Q: The target is a DUF4411 family protein from Actinomycetota: MTVTQNTAYTFDTSAFLQCWARFYPRDVFPGLWERLEGMLDRGEIVCPDEVLNELGKQEDDLYNWLKTKKGVFLELDEPIQDAASEVLSDHPFIAKEFARRTHADPFVIAVAKVHGLAVVTQEDRGTTNKPRIPFVCDDLGIPCIDVIGFIREVGWRF

The starting binder is: RRAVFHLVRAFFNFPYNKYFQFKVIARYMKKNNMSKEEFLEELKEEIEDEEEEEIYKEFKEAMEEFEDLLAKDLGEDFEDLL

The predicted pose of the binder on its target:
């Protein structure tokens, strides 16, 4: 079991990918990635396996680095599947037919629900007709912040 | 809107085992107090083309194969919906 009393956050695919590729590339912000690695190694951040699977579609340096992090990517056990099935039943349209990066979304929300975590995502909020992670989290009472909000919350300075 | 058809279509796009796929459907049916027949009828009414009709047929066949598994795992409350 990798979820502990210290576990506080779950990241979706967009949080990792947008930070790596756009907002906080490691060559410019090595300190951010060092601190993030520390949180991953201490079990403060966990994610559903599907986030890693989505990142693996590219098989890039980000994926290869993250797959070495033992205990971060949770198997979809029965409680997580139950929570994900509830999320999907309540919000069918969170399941995007053709969006490659959103297949993990119900499970990110499920992990947060099961373990009492805050969701970190770079997704737009969406709407009732096109719900995205922030909209669904608001409906379910699950804390949801973007990466800069996460950085502020954990108190990092660079 | 077509919430029922959207749920079924997304179902075939998720790389999950068949048990999870049908657990989502069963929870939706239970939440909305829908029998299997009511769910399939609503799904059928939401069909708009031949591709969607093929999805309906595949889903119906798959549901019949896994009915016993769903009933065992979700209990008597789910069996009343079948």

A: Every structure and outcome here is a computed prediction, without experimental confirmation.

Q: The first variant changes the binder's A to V at position 3, P to I at 15 and R to E at 27. On the target, A3 touches F93, P15 grazes H103, and R27 pairs with D82 and hydrogen-bonds to S85. Does this help or harm binding?

A: It harms predicted binding, and no reliable pose emerges. Glutamate beside the target's acidic D82 probably turns attraction into repulsion, though the other changes may contribute.

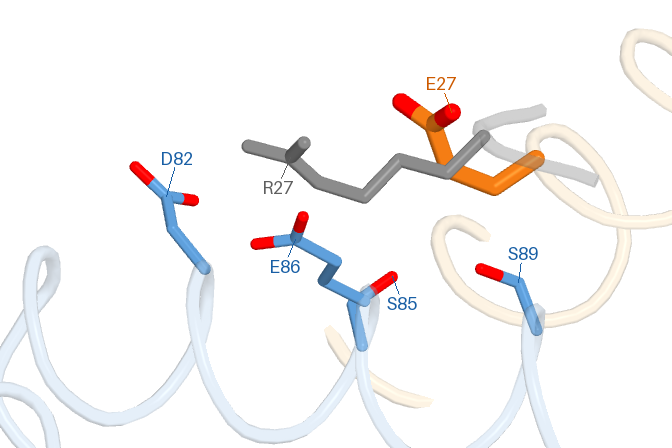
R to E at position 27 near target D82, S85 and E86, with the old side chain gray, the new one orange and the target's residues blue. These views use one predicted model apiece and draw its polar contacts as dashes; the text goes by what most predictions agree on, which may be fewer bonds.

Q: Rank A to L at position 3, again with R to E at 27, against the reference, still the starting binder, where these positions meet target F93 and D82. Which binds more strongly?

A: The reference, by a wide predicted margin. The variant's placement is again uncertain. The shared charge reversal is the natural suspect, but both variants also enlarge residue 3.

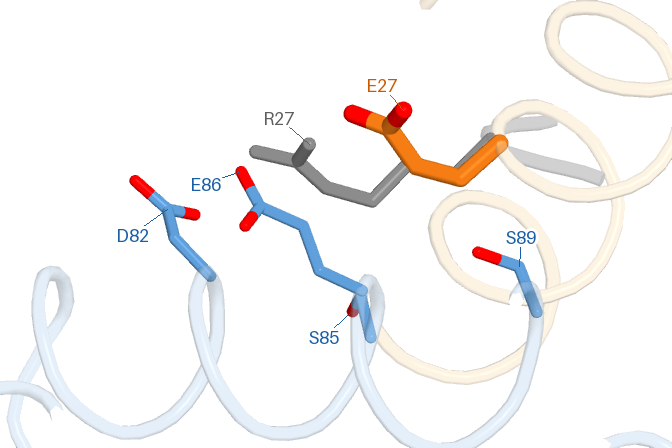
R to E at position 27, with target D82, S85, E86 and S89.

Q: In the binder's first helix, A10 barely reaches target A95, while loop residue F14 rests on L88 and H103. How does binding shift with A to G at position 10 and F to M at 14?

A: It shifts sharply upward in the prediction, making this the reference. M14 keeps H103, and the binder's F11 now settles against target L88 and F98. Slimmer side chains may make room for that ring, though neither change is tested alone.

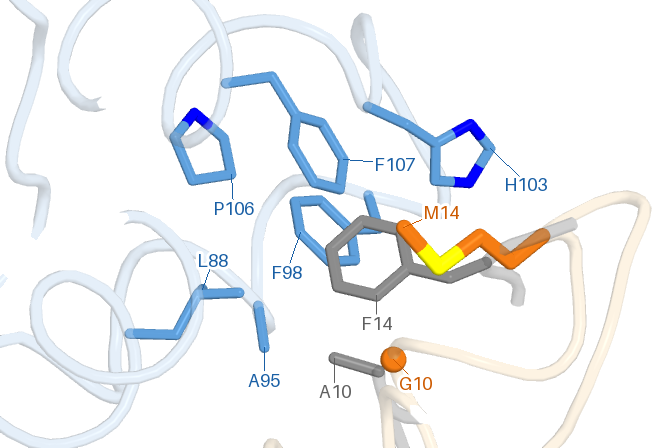
A to G at position 10 and F to M at 14, with target L88, A95, F98 and H103.

Q: Next come A to V at position 3, Y to R at 16 and R to H at 27. The old residues respectively touch target P92, skim L76 and F107, and hydrogen-bond to S85. Do these changes weaken binding?

A: Yes, greatly, as modelled. R16 forms salt bridges with target D49 and E50, and H27 keeps S85, but the binder's F11 and M14 lose their packing. The new charge pairs apparently cannot make up for it.

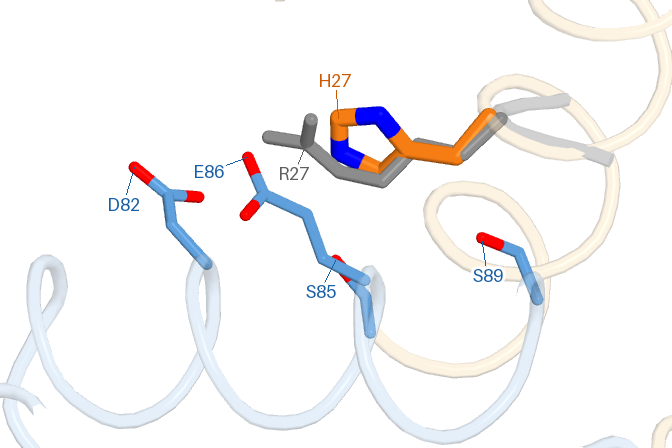
R to H at position 27, with target D82, S85, E86 and S89.

Q: In the second helix, F20 lies against target Q81, A84, S85, L88 and F107, V24 against S85 and L88, and K31 pairs with D90. Suppose F to V at position 20, V to A at 24 and K to L at 31. Would this be a poorer binder?

A: Yes, a much poorer one is predicted. V20 no longer reaches L88, L31 cannot form the salt bridge, and the binder's F11 and M14 again lose their packing. The smaller side chains probably underfill the hydrophobic patch.

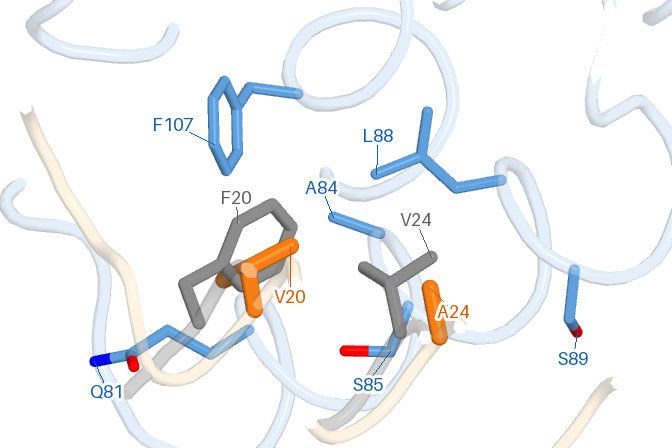
F to V at position 20 and V to A at 24, with target A84, S85, L88 and F107.

Q: What about V to L at position 24, on target S85 and L88, with K to H at 31, opposite D90? Help or harm?

A: Considerable predicted harm. The pose shifts: L24 moves to target Q81 and F107, H31 to D82, S85 and E86, and the binder's L7 leaves P92. Extra bulk and a lost charge pair may together put the helix out of register.

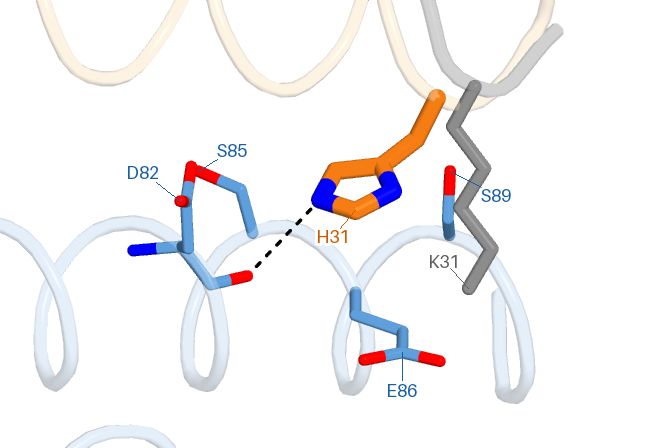
K to H at position 31, with the old binder laid onto the new pose beside target D82, S85 and E86.

Q: H6 touches target F93 and K96, G10 lightly meets A95, F98 and H103, and N13 grazes A99 and H103. How do H to Y at position 6, G to A at 10 and N to A at 13 rank against the reference?

A: The reference is predicted to bind more strongly. Y6 adds target A95 and A10 presses on F98, while the binder's F11 loses L88 and F98. The restored methyl group may keep F11 away.

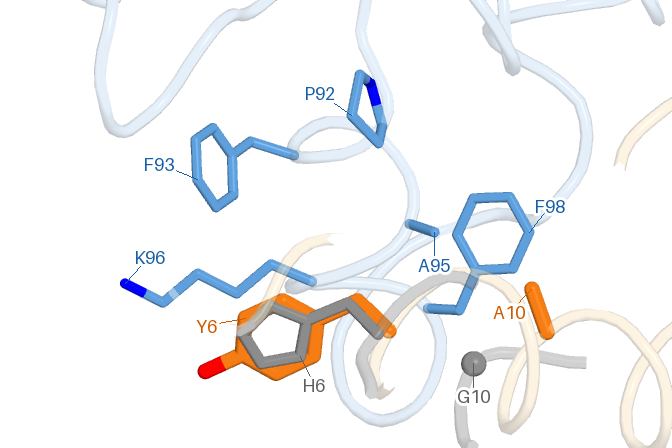
H to Y at position 6 and G to A at 10, with target F93, A95, K96 and F98.

Q: How does binding move with H to K at position 6, N to M at 13 and F to L at 20? The old residues sit by target K96, by A99, and across the L88 and F107 patch.

A: The prediction moves steeply downward, with no trustworthy pose. Lysine might repel the target's K96, and leucine may cover the patch less well than a ring.

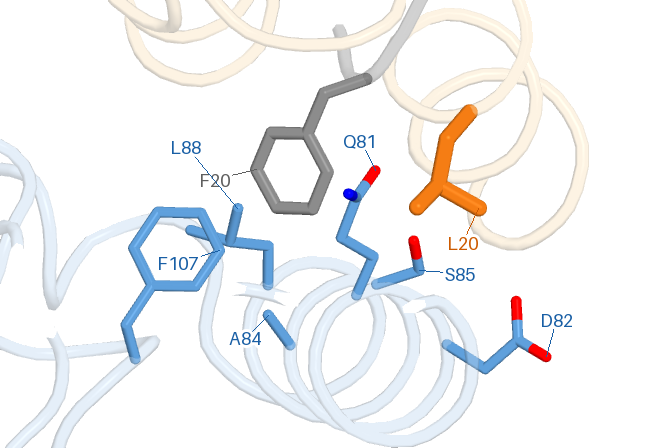
F to L at position 20, with target Q81, A84, L88 and F107.

Q: H6 meets target F93 and K96, R27 hydrogen-bonds to S85, and loop residue I47 has no steady partner. Do H to Y at position 6, R to K at 27 and I to V at 47 weaken binding?

A: No, predicted binding looks about the same, so the reference stays. Y6 keeps both neighbors, and K27 forms salt bridges with target D82 and E86, but the binder's F11 loses F98. Gains and losses may cancel.

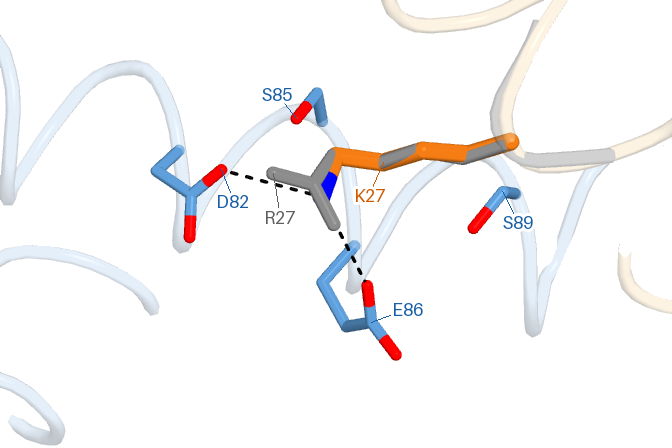
R to K at position 27, with target D82, S85 and E86.

Q: Suppose H to T at position 6, L to G at 7 and R to Y at 27, replacing side chains on target F93 and K96, P92, and S85. Would the binder be poorer?

A: Yes, far poorer by prediction, and it finds no convincing pose. Glycine removes the side chain covering P92 and can loosen a helix, while tyrosine offers the nearby acids no charge. Either could matter.

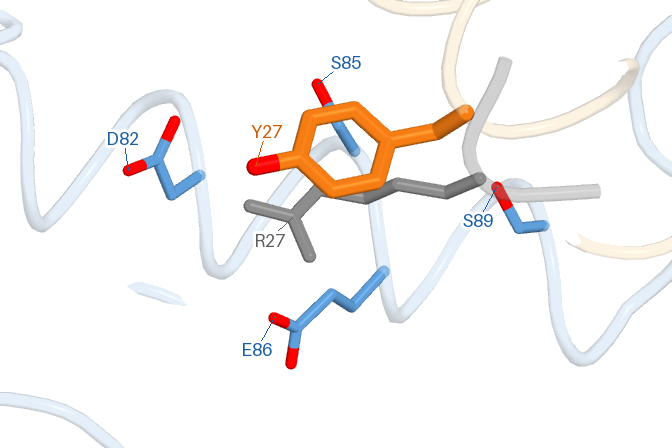
R to Y at position 27, with target D82, S85 and E86.

Q: R27 contacts target S85, whereas E42 and E65, in the binder's third and fourth helices, have no lasting contacts. Do R to K at position 27, E to Q at 42 and E to K at 65 help or harm?

A: They help predicted binding, and this becomes the reference. K27 bridges target D82 and E86, and the binder's K31 also gains E86, though its K23 loses D82. Q42 and K65 make no steady contact. Since K27 earlier appears in a neutral variant, the binder's more positive overall charge may contribute beside this acidic surface.

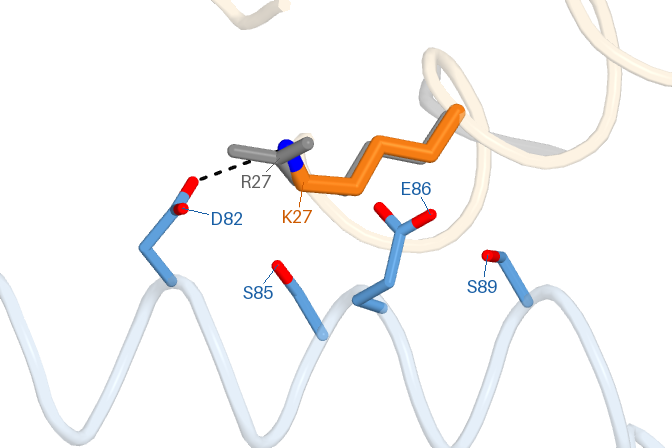
R to K at position 27, with target D82, S85, E86 and S89.

Q: R1 brushes target F93, H6 lies on F93 and K96, and R9 has no steady partner. Which binds more strongly, the reference or a variant with R to S at position 1, H to D at 6 and R to Q at 9?

A: The variant appears far stronger in the prediction and takes over as the reference. D6 sits against target P92 and K96, Q9 reaches A99, and S1 stays clear. The binder's M14 gains target A95, P15 gains F98, and K23 recovers D82. Less positive charge near the target's K96 may let this end nestle closer, although D6 forms no salt bridge.

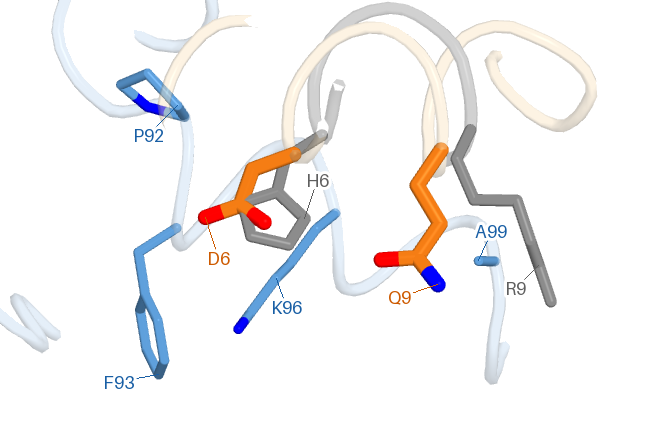
H to D at position 6 and R to Q at 9, with target P92, K96 and A99.

Q: D6 contacts target P92 and K96, L7 covers P92, and K31 bonds with E86, S89 and D90. Which way does binding go with D to E at position 6, L to S at 7 and K to R at 31?

A: A long way down, as computed, with no dependable pose. Two changes conserve charge, so suspicion falls on polar serine replacing leucine against P92, but side-chain length could matter too.

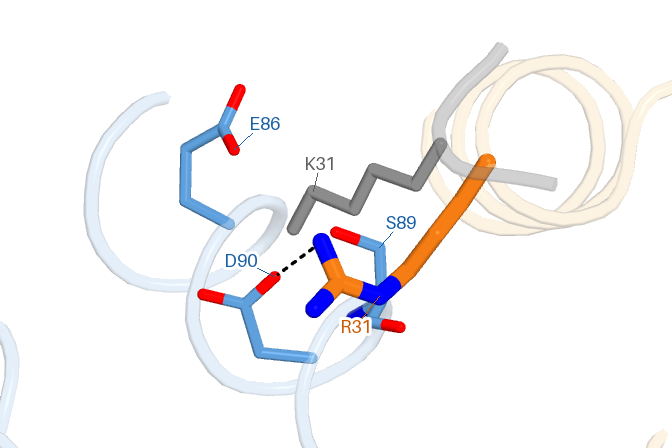
K to R at position 31, with target E86, S89 and D90.

Q: A3 rests on target P92, G10 skirts A95, K96, F98 and A99, and K31 pairs with E86 and D90. Do A to Q at position 3, G to A at 10 and K to R at 31 weaken binding?

A: Yes, the predicted loss is large. R31 keeps both salt bridges, but Q3 hardly reaches P92, and A10 presses on A95. The binder's Y16 loses target Q81, and K23 loses D82. Added bulk in the first helix may disturb the fit.

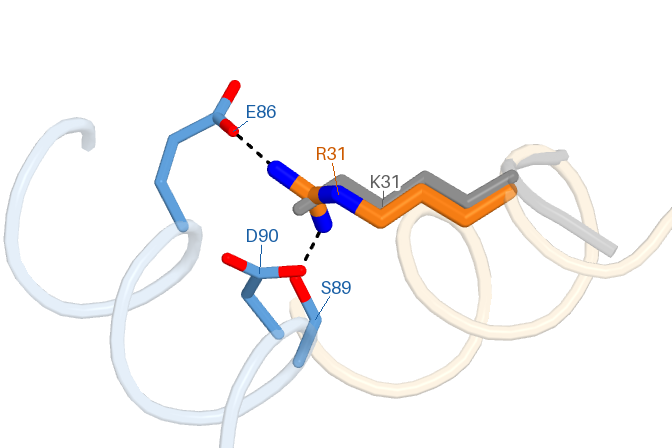
K to R at position 31, beside target E86, S89 and D90.

Q: L7 lies on target P92, N13 on F98, and K23 pairs with E78 and D82. With L to Q at position 7, N to M at 13 and K to W at 23, would this be a poorer binder?

A: Yes, a far poorer one is expected, and its pose is unresolved. Tryptophan cannot replace those salt bridges, and glutamine makes a hydrophobic contact polar, so there are at least two plausible causes.

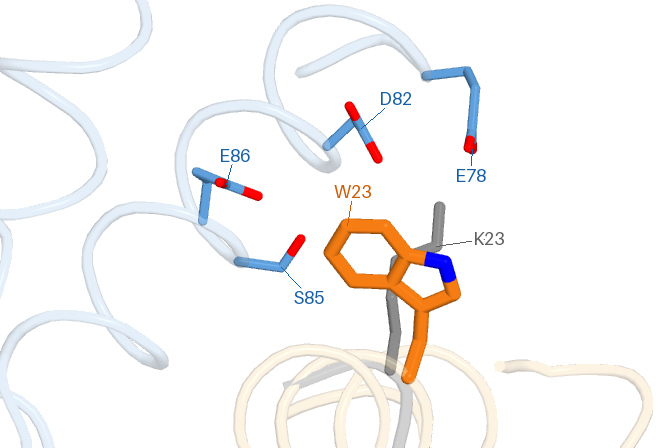
K to W at position 23, with the variant laid onto the earlier design's pose beside target E78 and D82.

Q: Take A to P at position 3, against target P92, and N to Y at 13, against F98. Help or harm?

A: Harm, according to the prediction. P3 keeps P92 and Y13 adds A99, while the binder's M14 loses target A95. The ring may displace its neighbor, or proline may alter the start of the helix; the contacts do not settle it.

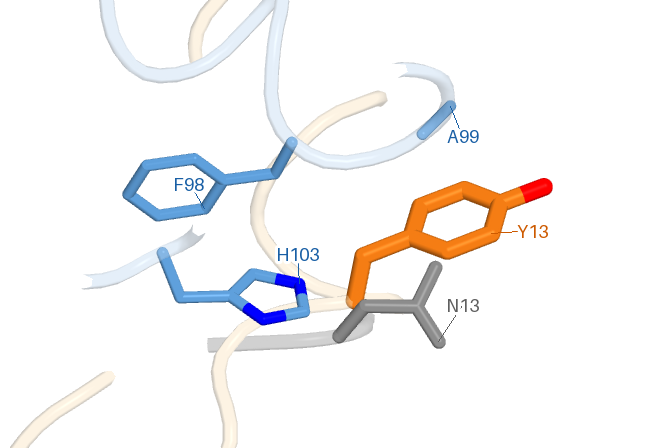
N to Y at position 13, with target F98, A99 and H103.

Q: D6 meets target P92 and K96, Y16 hydrogen-bonds to E50 and touches L76, Q81 and F107, and K31 bridges E86 and D90. How do D to M at position 6, Y to L at 16 and K to R at 31 rank against the reference?

A: The reference is predicted to bind much more strongly. M6 retains only K96, L16 loses E50 and L76, and R31 holds only the backbone of S89. The binder's F20 also leaves target A84, L88 and F107. Losing tyrosine's ring and hydroxyl may unseat this region, though all three changes could contribute.

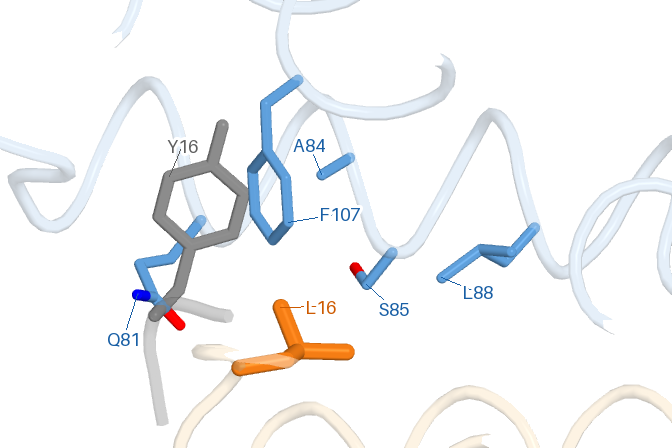
Y to L at position 16, with the old binder laid onto the new pose beside target Q81, L88 and F107.

Q: Which design is best overall?

A: The one combining G10 and M14, then K27, Q42 and K65, then S1, D6 and Q9. It is predicted to bind far better than the start, with a confidently modelled interface: SRAVFDLVQGFFNMPYNKYFQFKVIAKYMKKNNMSKEEFLEQLKEEIEDEEEEEIYKEFKEAMEKFEDLLAKDLGEDFEDLL

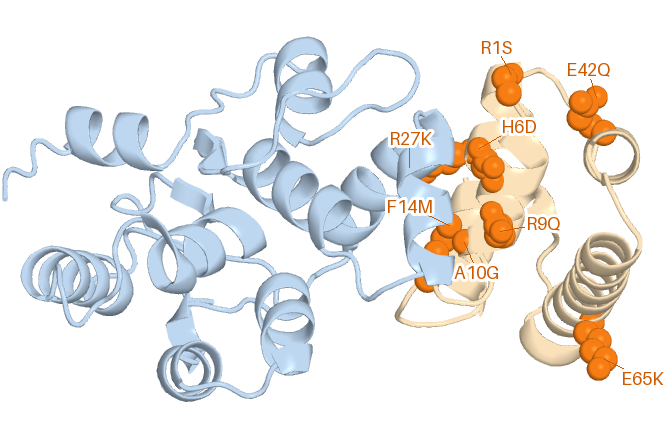
The final complex, with the target pale blue, the binder pale orange and side chains differing from the start as orange spheres.

Q: What does this target want from a binder?

A: The predictions favor a hydrophobic center: the binder's F20 and V24 over target L88, Y16 on F107 with its hydroxyl toward E50, and M14 and P15 against F98. Alongside it, they favor lysines at binder positions 23, 27 and 31, facing the target's acidic E78, D82, E86 and D90. In the first helix, they favor small A3 and nonpolar L7 on target P92, aspartate at 6 near K96, glutamine at 9 on A99, and glycine at 10.

They disfavor an acid at binder position 27, a smaller residue at 20, a tiny or polar one at 7, loss of the ring at 16, and extra bulk at 3 or 10. Even arginine at 31 appears only in variants predicted to be weaker. Because every variant combines changes, the preference at any single position remains an inference.